# Mutations in a minibinder for hydroxymyristoyl-ACP dehydratase

The target, hydroxymyristoyl-ACP dehydratase from Enterobacterales (possibly a single domain): MKLPQENARQIADDGSATLHFKLQPELLWFKGHFPEQSILPGVTQIHWAIHYAAEIFPHSPVFSAIEVVKFQRPLFPGEEITLTLSWDEKKSRLNFQYCCGEIVASSGRINLCQ

The starting binder, 79 residues long: PPLNFLDLEPYEEPPGVFLRSISNLRVEGDYVFAKIGLSLYDENGVEKKYRVKRRTFRYDEEDGKWKLISAEILSEEEL

The predicted pose of the binder on its target:
Amino acid sequence: MKLPQENARQIADDGSATLHFKLQPELLWFKGHFPEQSILPGVTQIHWAIHYAAEIFPHSPVFSAIEVVKFQRPLFPGEEITLTLSWDEKKSRLNFQYCCGEIVASSGRINLCQ
Amino acid sequence: PPLNFLDLEPYEEPPGVFLRSISNLRVEGDYVFAKIGLSLYDENGVEKKYRVKRRTFRYDEEDGKWKLISAEILSEEEL
């Protein structure tokens, strides 16, 4: 099981998207990361952001670079989270943010070239 | 070769070390470069250090994976 359980999705008028996930404990990304306490890997969060952006923004694109990604709070098995995605066409930049409730867990800016 | 972010997971981090940031990550041919920010916690869960490393990965065609080939400490801040 490689993707989270998606419970809902909203696409706003400006084209930004908010996806609601449950981090099911059976996700393979929790295995061995880490034995004392499972947390969702940071690279998995980036992988999912790009995966869903490619689905939602049809003219995005080939990965080019990461400007910055910050991880402020671990994400744990069983948590319900949101992923918010927006595309800045002028800068060819994907912005993403993961939240648990009102708390920002991680965020980033990724360049995707055409 | 295509970038697989799953190959880029923190390599050989000791217990109590957490990935806090990735910046300036780019692919150049068979190489990936990135700056990695790491928080180092003591056994009581108190953050003691913040470390920045430059990580370099190279694509290994035999394994079909990006592998860490160097990690250089750029800075370290006591907290």

The site combines the target's strand from Phe63 to Phe71 with nearby helices and loops, including target Trp29, Pro41, Val43 and Ile46. The binder's first strand pairs with that strand through backbone hydrogen bonds, while its first helix rests on the neighboring, largely nonpolar surface. All structures and outcomes here are computed, not measured in a laboratory. Residues belong to the binder unless identified as the target's.

## Design 1: tryptophan in place of Leu19 and Leu25

Both leucines sit in the first strand. Leu19 touches target Phe71, while Leu25 packs against target Phe63 and Ile66 and pairs with the latter's backbone. Would the double tryptophan variant be preferred over the starting binder?

Result: No, the starting binder is predicted to bind far better and remains the working design. The variant has no reliable placement on the target. The large rings may crowd the paired strands, but neither mutation can be blamed individually.

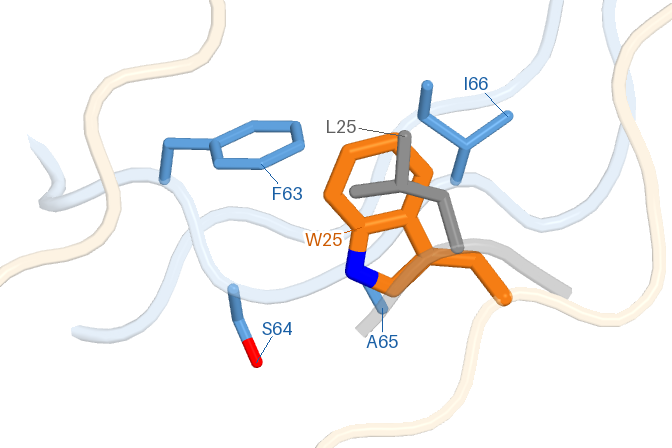
Tryptophan (new, orange) in place of Leu25 (old, gray), with target Phe63, Ser64, Ala65 and Ile66 in blue. In every panel, a dashed line is a polar contact in that particular model; the text goes by what most predictions agree on, which may be fewer bonds.

## Design 2: phenylalanine in place of Arg20

Arg20, in the first strand, hydrogen bonds to the backbone of target Phe71 through both its backbone and its side chain. How does phenylalanine here change predicted affinity?

Result: It probably lowers it. The backbone pairing survives, but the side-chain bond disappears. Phenylalanine has no donor group on its ring, which may explain the loss.

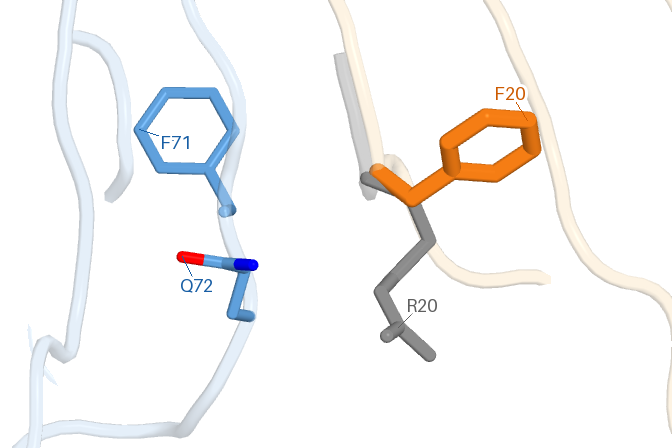
Phenylalanine in place of Arg20, beside target Phe71 and Gln72.

## Design 3: glutamate in place of Leu6

Leu6, in the first helix, leans on target Trp29. True or false: relative to the working design, glutamate here would favor binding.

Result: False; predicted binding is about the same, and leucine stays. Glu6 touches target His47 instead, and Phe5 gains contact with target Val43. The new contacts may offset the lost one.

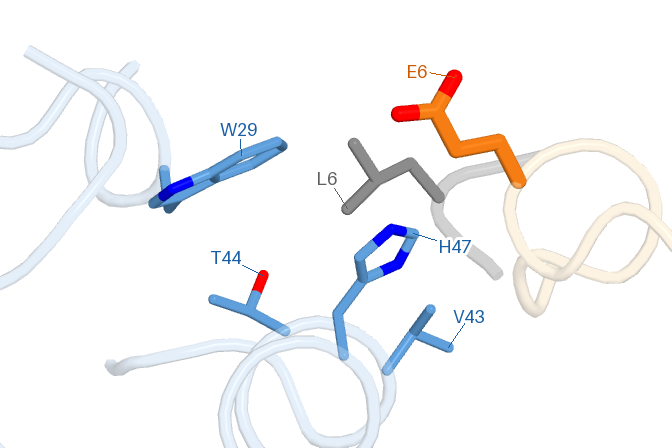
Glutamate in place of Leu6, near target Trp29, Val43 and His47.

## Design 4: methionine in place of Ile22

Ile22, in the first strand, packs against target Ile66 and Phe71 and pairs with the backbone of target Val69. What is the likely effect of methionine?

Result: Likely no real change in computed binding, so isoleucine stays. Met22 keeps the backbone pairing and target Ile66, trading target Phe71 for Ile46. A flexible nonpolar chain seems to fill this space comparably well.

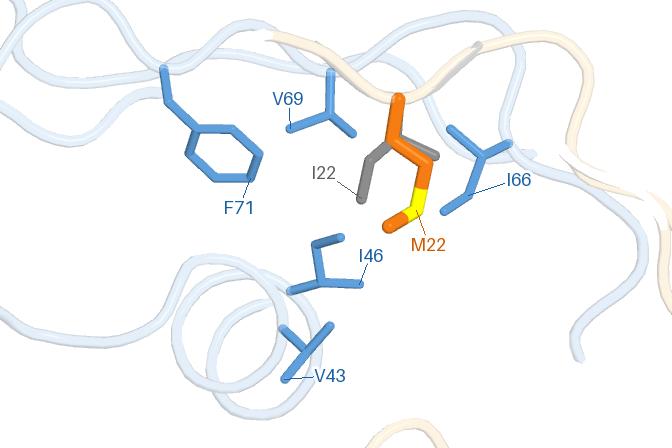
Methionine in place of Ile22, among target Ile46, Ile66, Val69 and Phe71.

## Design 5: isoleucine in place of Leu25

Leu25 lies against target Phe63 and Ile66. Would its isomer, isoleucine, make a stronger or a weaker candidate?

Result: Far weaker, the prediction suggests. No dependable bound arrangement emerges, so there are no contacts to explain the drop. Isoleucine is similarly hydrophobic but branches closer to the backbone, suggesting that shape matters here.

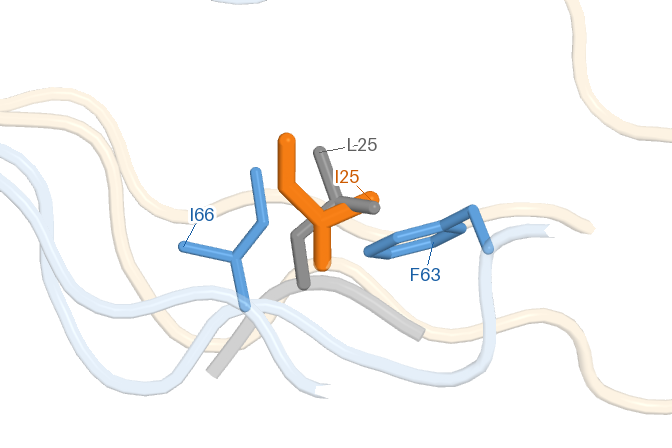
Isoleucine in place of Leu25, beside target Phe63 and Ile66.

## Design 6: histidine in place of Arg20, serine in place of Leu25

Arg20 bonds to the backbone of target Phe71, and Leu25 covers target Phe63 and Ile66. Would a variant with histidine and serine, respectively, be preferred over the working design?

Result: No, the working design is expected to bind far better. The variant cannot be positioned with confidence. Small, polar serine probably sacrifices nonpolar packing, and histidine lacks arginine's reach, though their effects cannot be separated.

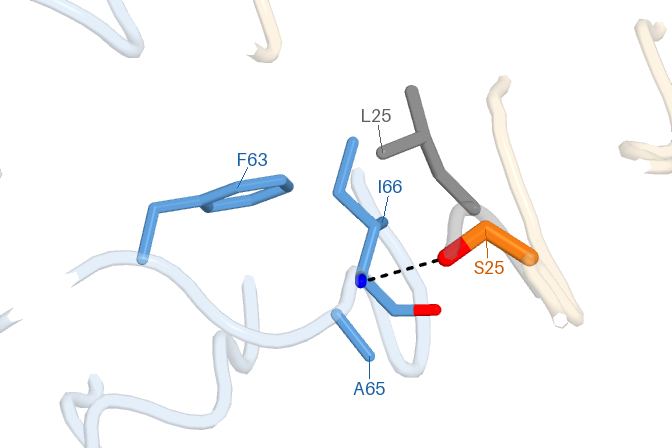
Serine in place of Leu25, near target Phe63, Ala65 and Ile66.

## Design 7: leucine in place of Glu12

Glu12, in the first helix, makes no consistent contact with the target. How does leucine here change predicted affinity?

Result: It probably raises it, and this becomes the working design. Leu12 only grazes target Val43, but neighboring Glu13 now touches target Pro41 and hydrogen bonds to the backbone of target Gly42 and Val43. Arg20 loses its side-chain bond to target Phe71, and Ser23 leaves target Val68. The benefit may be indirect, with Glu13 settling where backbone amides can meet its carboxylate.

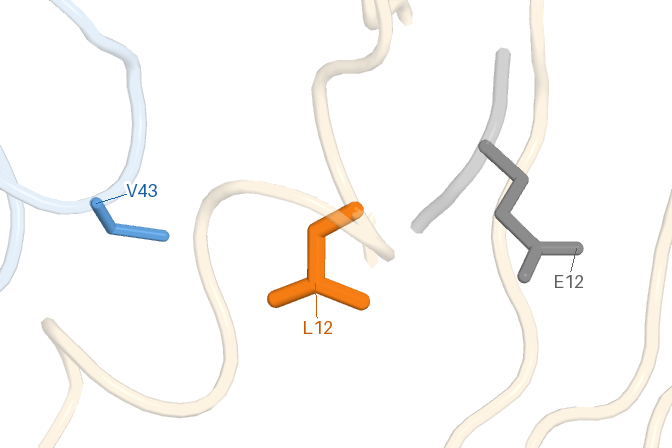
Leucine in place of Glu12 near target Val43, with the old binder overlaid on the new pose.

## Design 8: isoleucine in place of Glu13

Glu13, in the loop after the first helix, rests on target Pro41 and Gly42 and bonds to the backbone of target Gly42 and Val43. True or false: isoleucine here would favor binding.

Result: False; it is predicted to disfavor binding. Ile13 touches target Val43, but its side chain cannot hydrogen bond, a likely cause. Phe5 gains target His47, while Pro15 loses target Phe34 and Phe18 loses target Phe71 and Arg73.

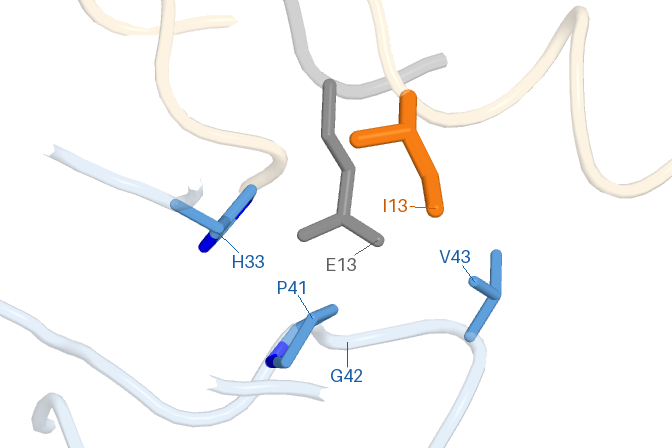
Isoleucine in place of Glu13, beside target Pro41, Gly42 and Val43.

## Design 9: tyrosine in place of Leu25

Leu25 still packs against target Phe63 and Ile66, pairing with the latter's backbone. What is the likely effect of tyrosine?

Result: Likely a large loss in modelled binding. Tyr25 retains those contacts, but Asn24 loses its backbone bond to target Ile66. The ring may strain the strand pairing at a spot better fitted to leucine's shape.

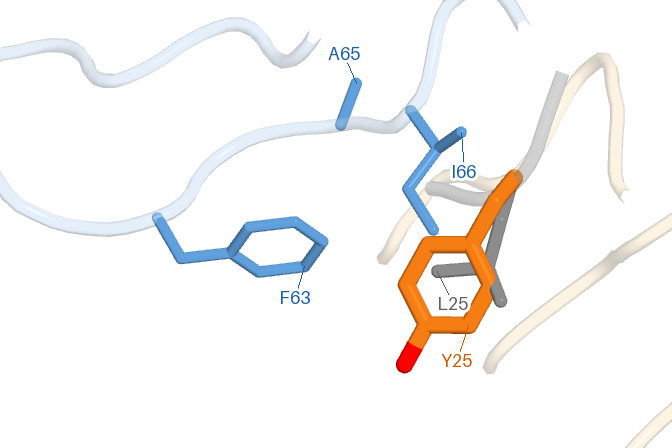
Tyrosine in place of Leu25, near target Phe63, Ala65 and Ile66.

## Design 10: glutamate in place of Leu6, with Leu12 present

Leu6 still touches target Trp29 in the working design, which now carries Leu12. Would glutamate at position 6 make a stronger or a weaker candidate here?

Result: Neither; it seems equivalent in the prediction and is not kept. Glu6 again shifts to target His47, which also gains packing from Phe5 and a hydrogen bond from Glu9. Leu3 gains target Ser64, but Pro15 loses target Phe34 and Phe18 loses target Arg73. The gains and losses plausibly cancel.

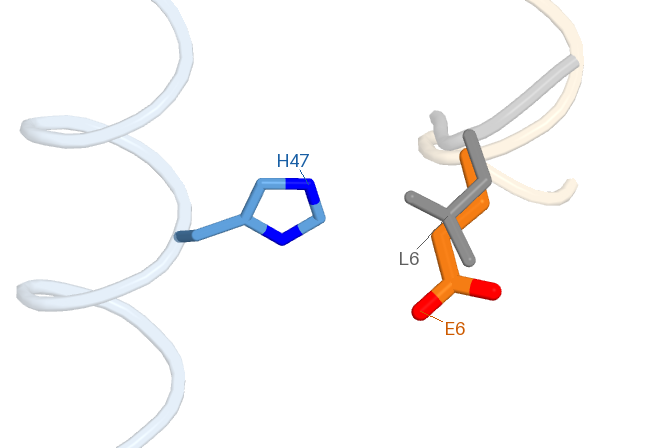
Glutamate in place of Leu6 near target His47, with the old binder overlaid on the new pose.

## Design 11: tryptophan in place of Ile22

Ile22 sits against target Ile66 and Phe71, its backbone paired with target Val69. Would the tryptophan variant be preferred over the working design?

Result: No, the working design is predicted to bind far better. Trp22 keeps those contacts and adds target Val43, while Ser21 gains target Lys70. However, Glu13 loses target Pro41 and its bonds to target Gly42 and Val43. The bulky ring may push that loop out of position.

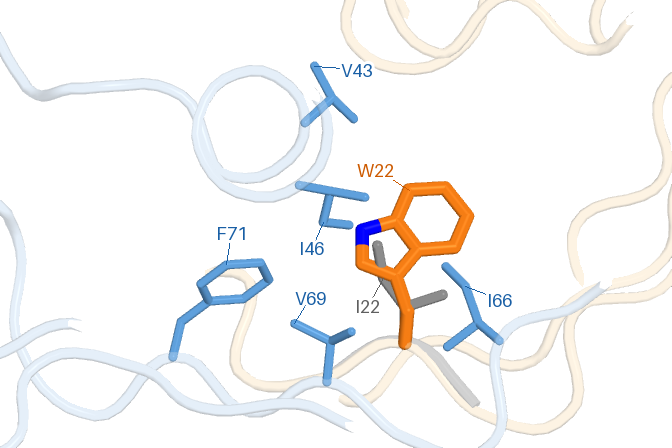
Tryptophan in place of Ile22, among target Val43, Ile66, Val69 and Phe71.

## Design 12: glutamate in place of Ser21

Ser21, in the first strand, only brushes target Val69, Lys70 and Phe71. How does glutamate here change predicted affinity?

Result: It probably raises it, and Glu21 joins Leu12 in the working design. The longer side chain packs against target Val68 and Lys70. Its negative charge may also complement the lysine, although the modelled contact is packing rather than a salt bridge.

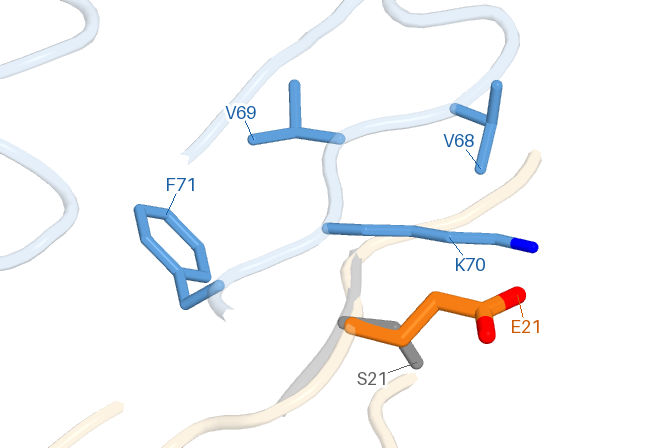
Glutamate in place of Ser21, beside target Val68 and Lys70.

## Design 13: tyrosine in place of Glu13, tryptophan in place of Arg20

Glu13 bonds to the backbone of target Gly42 and Val43. Arg20 pairs with target Phe71 and now also bonds to the backbone of target Gln72. True or false: tyrosine at 13 with tryptophan at 20 would favor binding.

Result: False; the pair is predicted to disfavor it strongly. Tyr13 touches target His33, Pro41 and Gly42, and Trp20 packs and pairs with target Phe71. Phe18 and Leu19 lose that residue, Leu19 shifts to target Gln72, and Phe5 loses target Ile50. Both mutations remove side-chain hydrogen bonds, a plausible cause, though each one's share is unknown.

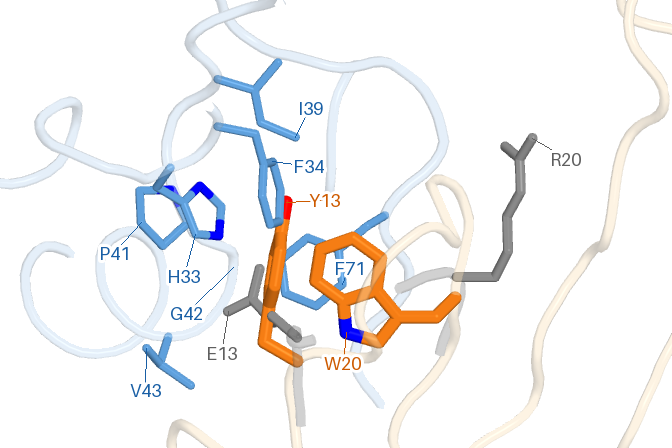
Tyrosine in place of Glu13 and tryptophan in place of Arg20, with target His33, Pro41, Gly42 and Phe71.

## Design 14: isoleucine in place of Glu13, aspartate in place of Pro15

Glu13 holds the backbone of target Gly42 and Val43, while Pro15, in the same loop, touches target Phe34. What is the likely effect of isoleucine at 13 with aspartate at 15?

Result: Likely a loss in computed binding. Ile13 packs against target Phe34, which Asp15 hardly reaches. Glu9 gains target Pro41, and Phe18 loses target Ile39. Since Ile13 alone is unfavorable in design 8, the missing hydrogen bonds could suffice as an explanation; aspartate's role is unclear.

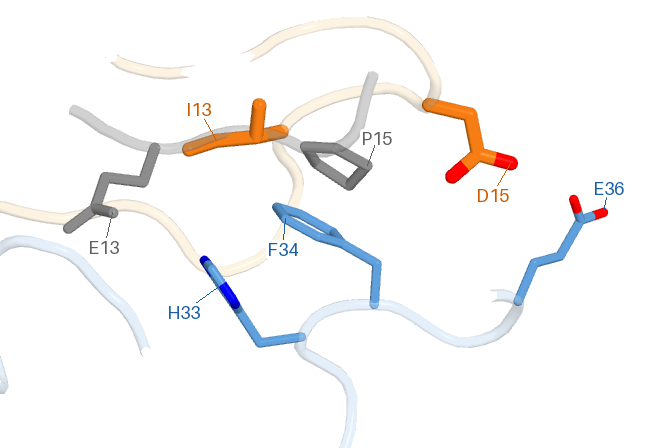
Isoleucine in place of Glu13 and aspartate in place of Pro15 near target His33, Phe34 and Glu36, with the old binder overlaid on the new pose.

## Design 15: methionine in place of Leu6, glutamate in place of Lys53

Leu6 touches target Trp29, whereas Lys53, in the third strand, has no lasting target contact. Would methionine at 6 with glutamate at 53 make a stronger or a weaker candidate?

Result: Stronger, the prediction suggests, and both enter the working design. Met6 reaches target Trp29 and Val43, while Glu53 still makes no regular contact. Phe5, Phe18 and Ile22 lose target Ile50, Ile39 and Phe71, respectively. Methionine's reach may help, as might the charge reversal, but neither is tested alone.

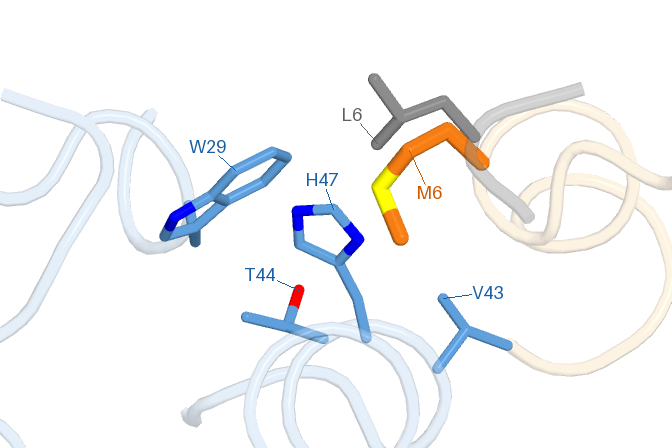
Methionine in place of Leu6, near target Trp29, Val43 and His47.

## Design 16: leucine in place of Ile22

Ile22 now packs against target Ile66 and pairs with target Val69. Would the leucine variant be preferred over the working design?

Result: No; neither is predicted to bind better, so isoleucine stays. Leu22 makes the same contacts, and Ser23 gains target Val68. As with methionine, a medium-sized nonpolar chain seems sufficient.

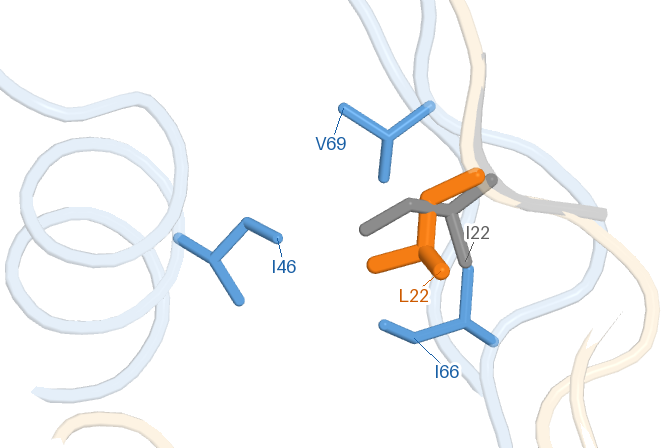
Leucine in place of Ile22, among target Ile46, Ile66 and Val69.

## The resulting binder

Design 15 is the best overall: PPLNFMDLEPYLEPPGVFLREISNLRVEGDYVFAKIGLSLYDENGVEKKYRVERRTFRYDEEDGKWKLISAEILSEEEL

It carries Met6, Leu12, Glu21 and Glu53. Its interface is modelled with confidence, and it is predicted to bind far better than the starting binder.

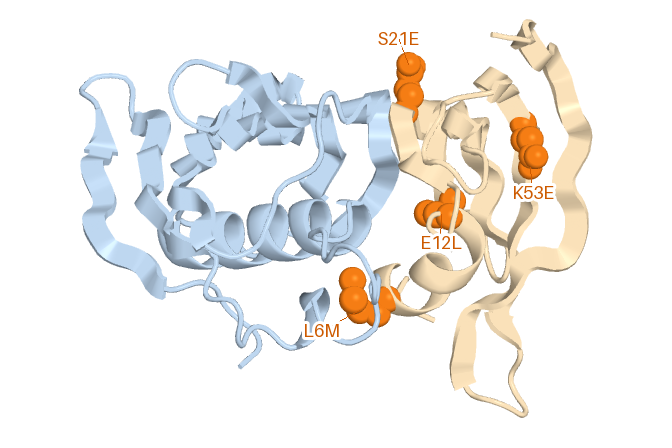
The whole final complex, with the target pale blue, the binder pale orange and the side chains that differ from the start as orange spheres.

## What this target wants from a binder

The predictions favor a strand whose backbone at positions 20, 22, 24 and 25 pairs with target Phe71, Val69, Glu67 and Ile66. Leucine is preferred at 25, against target Phe63 and Ile66. Position 22 accepts isoleucine, leucine or methionine. Glutamate suits 21, beside target Val68 and Lys70, and arginine suits 20, where it can bond to the target's backbone.

Beyond the strand, they favor Glu13 bonding to target Gly42 and Val43, apparently helped by Leu12. Phe5 and Phe18 supply packing, though neither is varied. Position 6 tolerates leucine or glutamate, and methionine there is favored together with Glu53.

The predictions argue against isoleucine or tyrosine at 25, tryptophan at 22, and trading the hydrogen-bonding side chains at 13 or 20 for nonpolar or aromatic ones. Serine and tryptophan at 25 also fare poorly, though each appears only alongside another mutation.